The target is the transcription repressor NiaR from Bacillota.

Target sequence: MKTKERRQKILELLDNNLPQKGTDLAAALGVSRQVIVQDIAVLRAAGVNILATPQGYLLPGRENLCRRTFACRHDLAGLEQELLLMVDYGGKVIDVIVEHPLYGEIRGYLMLSSRYEVRKFVTDLKASDARPLYTLTGNGVHLHTVEASRQELLDTIEDRLARAGFLLK

Starting binder sequence: SPTEDIIYVFYTHIKHLGPKFEMSLRTIESIQSFIRRYKREEPDSKYNDMGTDVIAMLESLKQ

Predicted complex (target, then binder):
């Protein structure tokens, strides 16, 4: 196996966001541990962010982020409170999705991570006399995809949305 | 009208949120078709210039 090809396979083995021991990489690729150490050094010198941990080599990918889609309903007065609930309990609001009876699914990306971003979004809507996408459905029903670092945060967000009366079953 | 609502919502989102929409090709073409029909049937409507901009934005999403 060529050295460049072997280094690409090292990256593939590390792409699961789990530590891999140098001995395990060596066995998988049919080389010595010392060859793996050298390959890792070359990859790091080339700018690849490989960490050496007590559990092995780690290539940080995206975090193990969780996503959940919530079905919501409210009027304009509820928009800010809904979005603040999501970000206050550790959620990032990725999008709003509406199902139009004629046109089908329309997705708008929001990418709101903080109270500041939520308040700015709502202020910009009001200042421009813009309407949220859910007004296209006529009944206020819409979906939000929310991303968080743990499922427990999404469970909390769901519970708080339900208690506030925003969540559809 | 439902077509005027579509024009207004998309136009204001383009101006304030950028063209960050995702929808199927069939949905894109359906919306464009309804806007073109509206422009033919309501040639003096104040929404027609906005409608032209929305058609162009939707066309860019076909990439």
């Amino acid at each position: 196996m060529k050295t460049k090809e072997r280094r690409q396979k090292i990256l593939e083995l590390l792409d699961n966001n789990l530590p891999q021991k140098g001995t395990d990489l060596a066995a998988a690729l049919g080389v010595s541990r010392q060859v793996i150490v050298q390959d890792i050094a070359v990859l790091r010198a080339a700018g690849v962010n490989i960490l050496a941990t007590p559990q092995g080599y780690l290539l940080p990918g995206r975090e193990n982020l969780c996503r959940r889609t919530f079905a919501c309903r409210h009027d304009l007065a509820g928009l800010e409170q809904e979005l603040l609930l999501m970000v206050d309990y550790g959620g990032k609001v990725i999008d709003v999705i509406v199902e139009h009876p004629l046109y089908g699914e329309i997705r708008g990306y929001l990418m709101l991570s903080s109270r500041y971003e939520v308040r700015k979004f709502v202020t910009d809507l009001k200042a421009s006399d813009a309407r949220p996408l859910y007004t296209l459905t006529g009944n206020g029903v819409h979906l939000h995809t929310v991303e968080a670092s743990r499922q427990e945060l999404l469970d909390t967000i769901e519970d708080r949305l339900a208690r506030a009366g925003f969540l559809l079953k | 009208s439902p077509t005027e609502d579509i024009i207004y919502v998309f136009y204001t989102h383009i101006k304030h949120l950028g063209p960050k929409f995702e929808m199927s090709l069939r949905t894109i073409e359906s919306i464009q078709s309804f806007i073109r029909r509206y422009k033919r049937e309501e040639p003096d409507s104040k929404y027609n210039d906005m409608g032209t901009d929305v058609i162009a934005m939707l066309e860019s999403l076909k990439q």

All structures and outcomes described here are computed predictions, and none has been checked by experiment.

## Design 1: Glu22Tyr

Q: What does Glu22Tyr do on the binder's strand?

A: It is predicted to be damaging, so the starting design remains the running best. Tyrosine keeps the backbone hydrogen bond to target Arg107 and still lies against Arg107 and Tyr109. It gives up glutamate's salt bridge to the former and hydrogen bond to the latter. Those losses need not be the cause, since a bulky ring may simply fit poorly here.

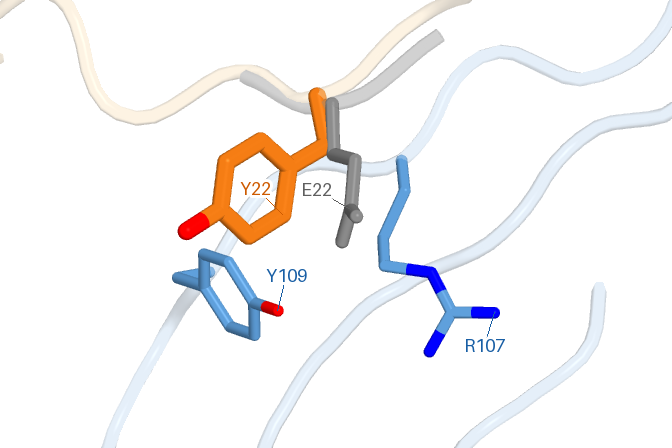
Glu22Tyr beside target Arg107 and Tyr109, with the old side chain gray, the new one orange and target residues blue. Here and below, any dashes link polar atoms that lie close in one sampled model; a bond that most other predictions lack is treated as absent in the text.

## Design 2: Phe10His

Q: How does Phe10His, in the binder's first helix, fare?

A: The swap is expected to hurt badly and is dropped. Phenylalanine rests against target Ile106, whereas with histidine the binder cannot be placed reliably. A smaller, more polar ring is probably a poor partner for that hydrophobic side chain.

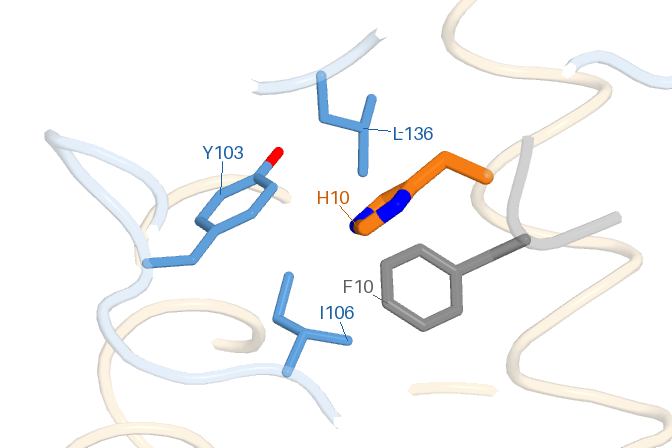
Phe10His with target Tyr103, Ile106 and Leu136.

## Design 3: Glu22Lys

Q: What if Glu22Lys reverses a charge on the binder's strand?

A: This is predicted to be tolerated, without a gain, so glutamate stays. Like tyrosine, lysine loses the salt bridge to target Arg107 and the hydrogen bond to target Tyr109 while preserving the backbone pairing and packing. Those side-chain bonds therefore look dispensable, which points to shape as tyrosine's problem.

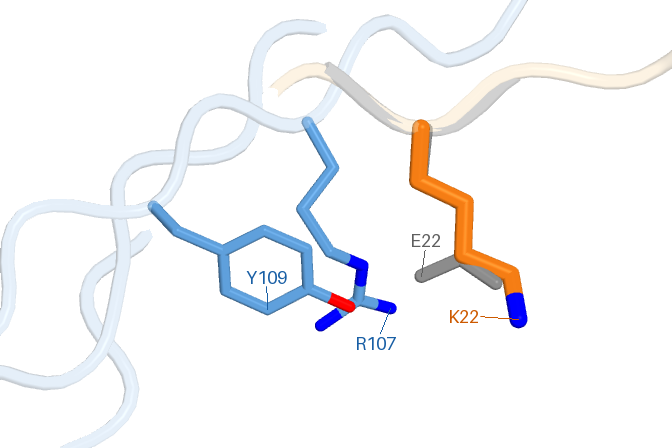
Glu22Lys next to target Arg107 and Tyr109.

## Design 4: Ile31Phe

Q: What comes of Ile31Phe in the binder's second helix?

A: The predicted effect is negative, and isoleucine is retained. It touches target Tyr103, while phenylalanine reaches target Ile106 as well. Elsewhere, however, binder Phe21 loses contact with target Gly108. The larger ring may gain its extra contact by unsettling the fit of the strand.

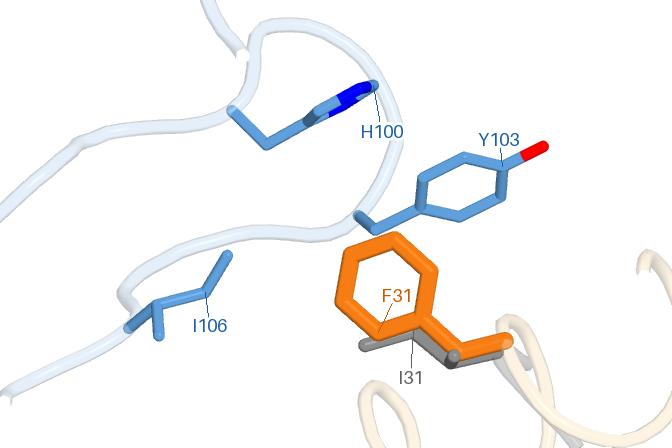
Ile31Phe among target His100, Tyr103 and Ile106.

## Design 5: Tyr8Lys

Q: How does the binder respond to Tyr8Lys in its first helix?

A: Lysine is expected to hurt and is not kept. Tyrosine forms hydrogen bonds with target Asp129, including its backbone, and leans on target Arg131. Lysine only grazes target Ala130. Binder Lys20 gains contact with target Tyr109, but that apparently cannot replace the ring's hold on the target loop.

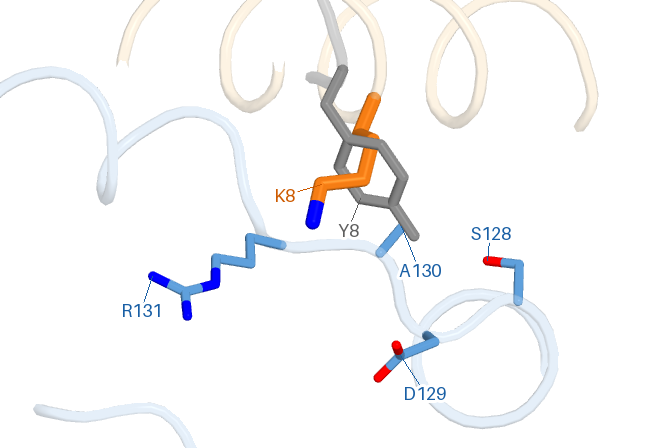
Tyr8Lys near target Ser128, Asp129, Ala130 and Arg131.

## Design 6: Ser30Arg

Q: What does Ser30Arg do in the binder's second helix?

A: It is predicted to be advantageous, and this design becomes the running best. Serine scarcely reaches target Tyr103. Arginine lies against that residue and donates a hydrogen bond to the backbone of target Leu102. Its length likely suits the site, offering a nonpolar stem for packing and a polar tip for bonding.

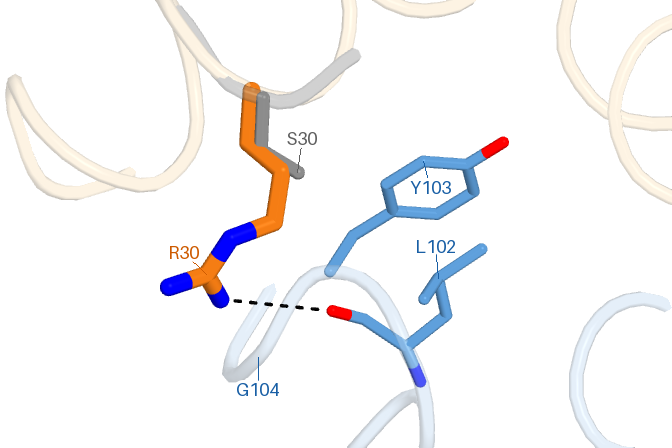
Ser30Arg with target Leu102, Tyr103 and Gly104.

## Design 7: Thr27Tyr

Q: With Arg30 in place, how does Thr27Tyr fare in the same binder helix?

A: The predicted effect is strongly negative, so threonine stays. It sits against target Tyr103 and hydrogen-bonds to that residue's backbone. With tyrosine, no trustworthy bound arrangement emerges. A position so close to the target's main chain probably lacks room for a large ring.

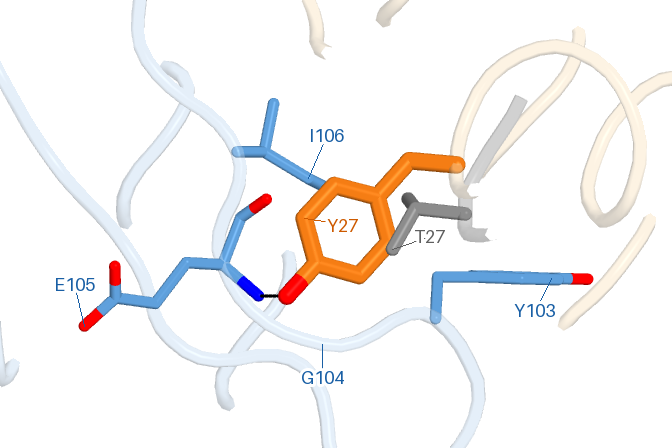
Thr27Tyr beside target Tyr103, Gly104, Glu105 and Ile106.

## Design 8: Phe34Ser

Q: What about Phe34Ser, farther along the binder's second helix?

A: This swap is expected to help, and it joins Arg30 in the running best. Phenylalanine contacts target Leu102 and Tyr103. Serine lets go of the leucine but still touches the tyrosine and adds a hydrogen bond to it. A small polar partner seems to suit this spot better than a broad hydrophobic one.

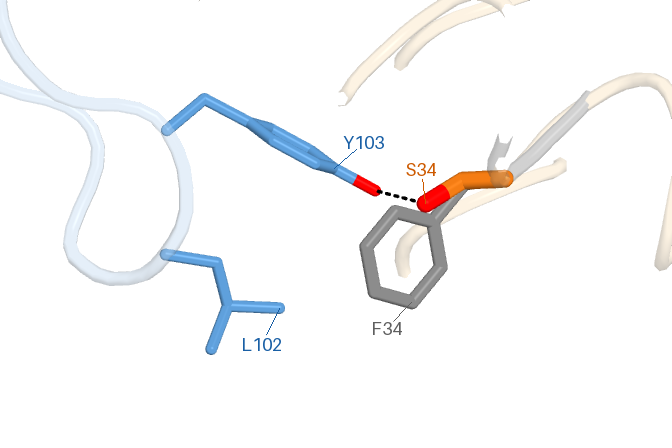
Phe34Ser next to target Leu102 and Tyr103.

## Design 9: Val9Met

Q: What follows from Val9Met in the binder's first helix?

A: Methionine is predicted to be damaging and is set aside. Valine nestles against target Arg131, Leu133 and Leu136. Methionine keeps only the leucines, and binder Phe21 loses its contact with target Leu133. The longer, flexible chain may disturb a hydrophobic patch that a compact, branched residue fits well.

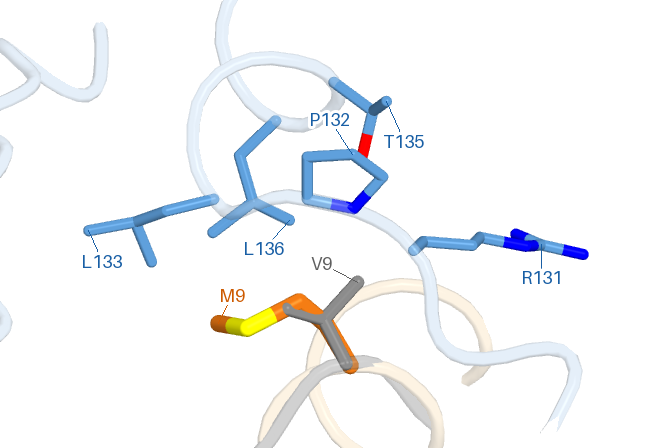
Val9Met among target Arg131, Pro132, Leu133, Thr135 and Leu136.

## Design 10: Lys20Arg

Q: How does Lys20Arg play out on the binder's strand?

A: The predicted effect is neutral, leaving the running best unchanged. Either residue makes a main-chain hydrogen bond with the main chain of target Tyr109. That bond uses no side-chain atoms, which plausibly explains the indifference.

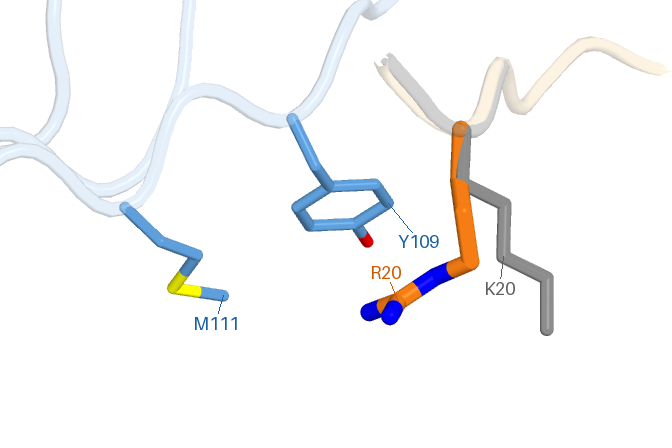
Lys20Arg with target Tyr109 and Met111.

## Design 11: Val9Ile

Q: Back in the binder's first helix, what does Val9Ile do?

A: It is predicted to be tolerated, but brings no advantage and is not adopted. Isoleucine keeps target Arg131 and Leu136 as neighbors and loses Leu133. Binder Tyr8 also parts from target Arg131, and binder His13 from target Pro132. The contacts alone do not explain why this fares better than methionine, though sharing valine's branched shape may matter.

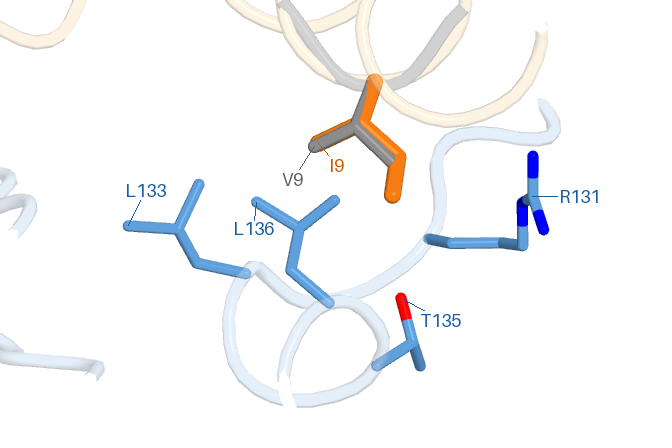
Val9Ile near target Arg131, Leu133, Thr135 and Leu136.

## Design 12: Pro19Val

Q: What happens with Pro19Val, in the loop before the binder's strand?

A: The predicted effect is positive, and Val19 is carried forward with Arg30 and Ser34. Proline only brushes target Tyr109, whereas valine settles against target Gly108. Binder Leu17 gains contact with target Phe121, and binder Phe21 with target Ile106.

In exchange, binder Tyr8 loses a hydrogen bond to target Asp129, binder Glu22 its salt bridge to target Arg107, and binder Met23 its contact with target Ile106. Removing proline's rigid ring may let the loop and strand shift toward better hydrophobic packing.

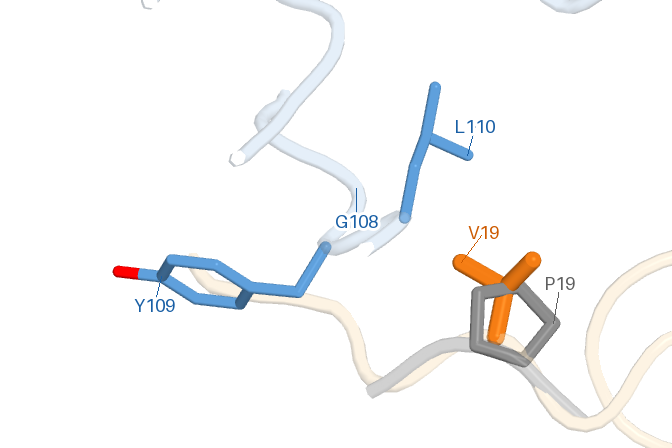
Pro19Val beside target Gly108, Tyr109 and Leu110.

## Design 13: Thr27Ile

Q: How does the binder's second helix take Thr27Ile?

A: The swap is expected to make little difference, and threonine remains. Isoleucine forfeits the hydrogen bond to the backbone of target Tyr103 but spreads its packing across target Tyr103, Gly104 and Glu105. Binder Glu22 also regains its salt bridge to target Arg107. These gains may offset the lost bond, suggesting that tyrosine's trouble here is its size.

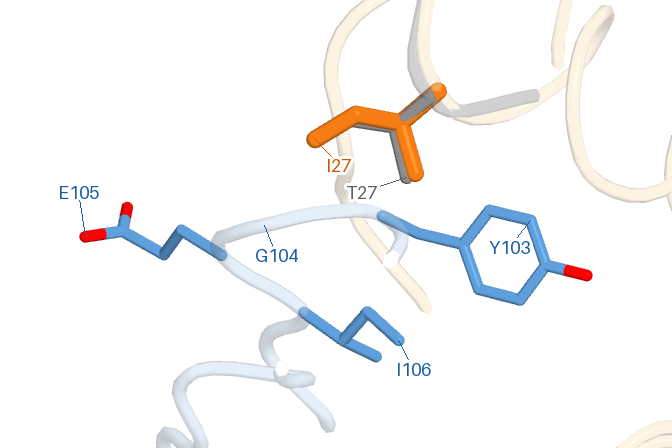
Thr27Ile with target Tyr103, Gly104, Glu105 and Ile106.

## Design 14: Glu22Asp

Q: What if Glu22Asp shortens the acid on the binder's strand?

A: Aspartate is predicted to be tolerated, though it does not displace the running best. Like glutamate in that design, it pairs with the backbone of target Arg107, hydrogen-bonds to target Tyr109 and rests against both. The extra length of glutamate appears unnecessary.

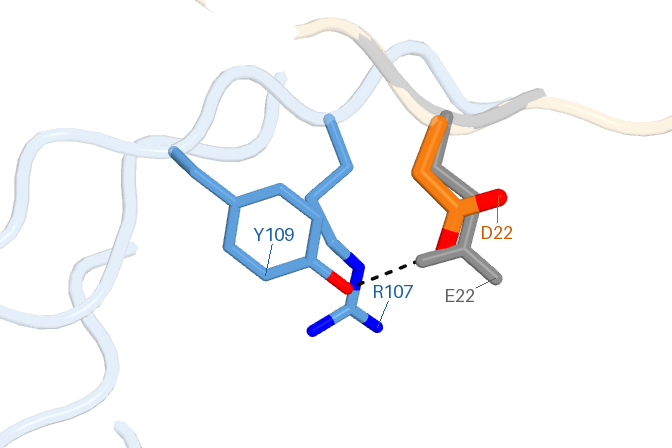
Glu22Asp next to target Arg107 and Tyr109.

## Design 15: His16Glu

Q: What comes of His16Glu, late in the binder's first helix?

A: Essentially no change is predicted, so histidine stays. Both side chains lie against target Ser128. Since a ring and a flexible acid serve about equally, this contact seems undemanding in its chemistry.

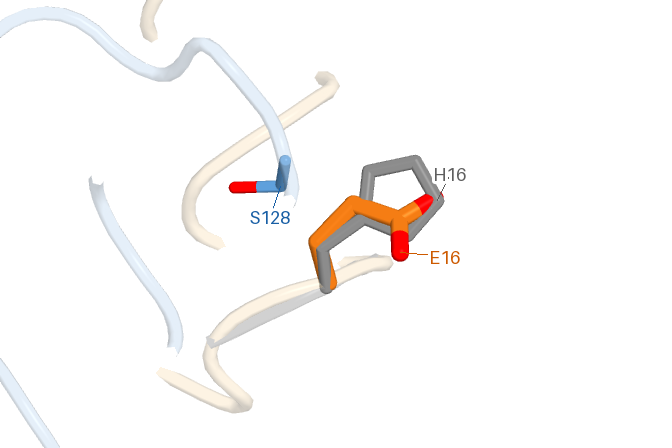
His16Glu beside target Ser128.

## Design 16: Leu17Phe

Q: One residue along that binder helix, how does Leu17Phe fare?

A: It is expected to hurt, and leucine is kept. Leucine fits against target Phe121, Asp124 and Leu125. Phenylalanine retains these and adds target Ala130, while the salt bridge between binder Glu22 and target Arg107 returns. The added contacts do not account for the outcome. Perhaps the rigid ring sits awkwardly against the target helix.

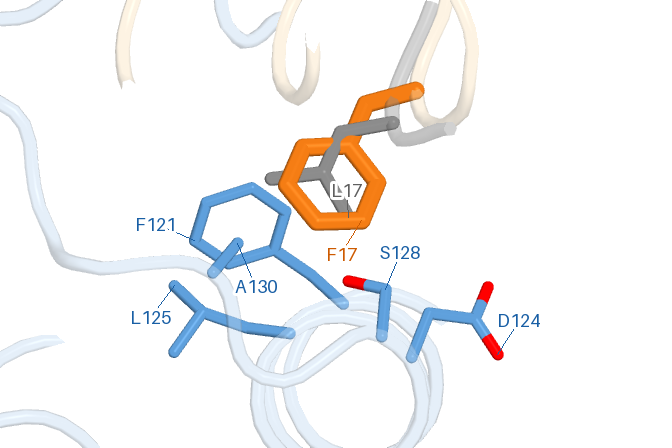
Leu17Phe among target Phe121, Asp124, Leu125, Ser128 and Ala130.

## Design 17: Ile6Leu

Q: What does Ile6Leu do early in the binder's first helix?

A: Its predicted effect is neutral, and the running best stands. Both isomers contact target Tyr103 and Leu136. Hydrophobic bulk of this size seems to serve regardless of where the chain branches.

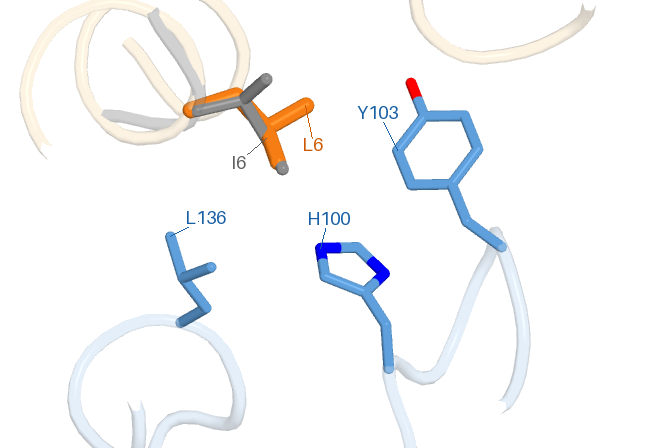
Ile6Leu with target His100, Tyr103 and Leu136.

## Design 18: Lys20Asn

Q: What if Lys20Asn removes a charge from the binder's strand?

A: This is expected neither to help nor to hurt, so lysine remains. The backbone hydrogen bond with target Tyr109 persists, again suggesting that the main chain does the work. Binder Glu22 recovers its salt bridge to target Arg107 without evident benefit.

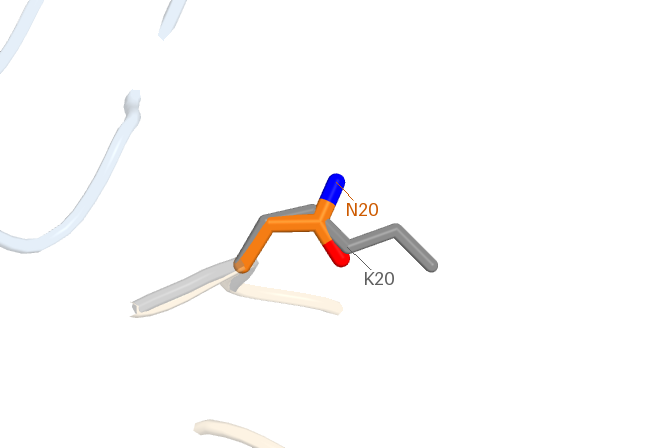
Lys20Asn, with no target residue near enough to be drawn.

## Design 19: Phe21Arg

Q: How does the binder respond to Phe21Arg on its strand?

A: The swap is predicted to be severely damaging and is discarded. Phenylalanine spans target Ile106, Gly108 and Leu133, touching both a strand and a helix. With arginine, the binder's position on the target becomes uncertain. Placing a charge against this nonpolar patch, while removing the ring that covers it, is probably costly.

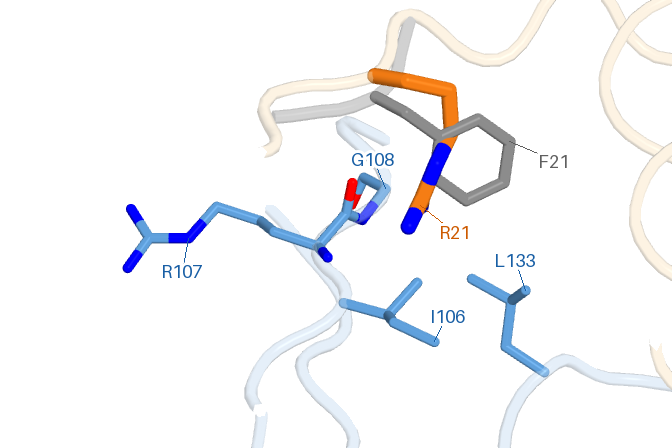
Phe21Arg near target Ile106, Arg107, Gly108 and Leu133.

## The best design

The best design overall carries Pro19Val, Ser30Arg and Phe34Ser, and is predicted to be far better than the start.

Its sequence: SPTEDIIYVFYTHIKHLGVKFEMSLRTIERIQSSIRRYKREEPDSKYNDMGTDVIAMLESLKQ

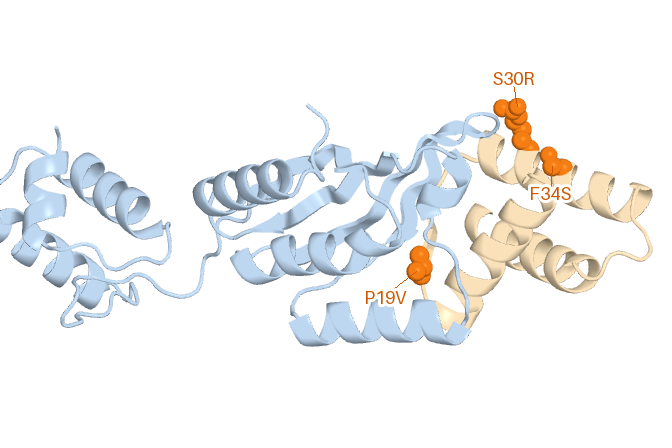
The whole final complex, with the target pale blue, the binder pale orange and the side chains that differ from the start as orange spheres.

## What NiaR wants from a binder

The predictions favor a hydrophobic center, with binder Phe10 and Phe21 against target Ile106 and Phe21 also reaching target Leu133. Around it they favor aliphatic binder residues: isoleucine or leucine at 6, valine or isoleucine at 9, leucine at 17 and isoleucine at 31. Tyrosine is preferred to lysine at binder position 8, facing target Asp129 and Arg131.

Binder positions 20 and 22 pair through their backbones with target Tyr109 and Arg107, and accept polar side chains of differing charge. Just before this strand, valine is favored over proline at 19.

Around target Tyr103, the predictions favor a modest side chain, threonine or isoleucine, at binder position 27, a long hydrogen-bond donor such as arginine at 30, and a small polar residue such as serine at 34.

They argue most strongly against histidine at binder position 10, arginine at 21 and tyrosine at 27. Methionine at 9 and aromatic rings at 17, 22 or 31 are also disfavored, even where the larger residue touches more of the target.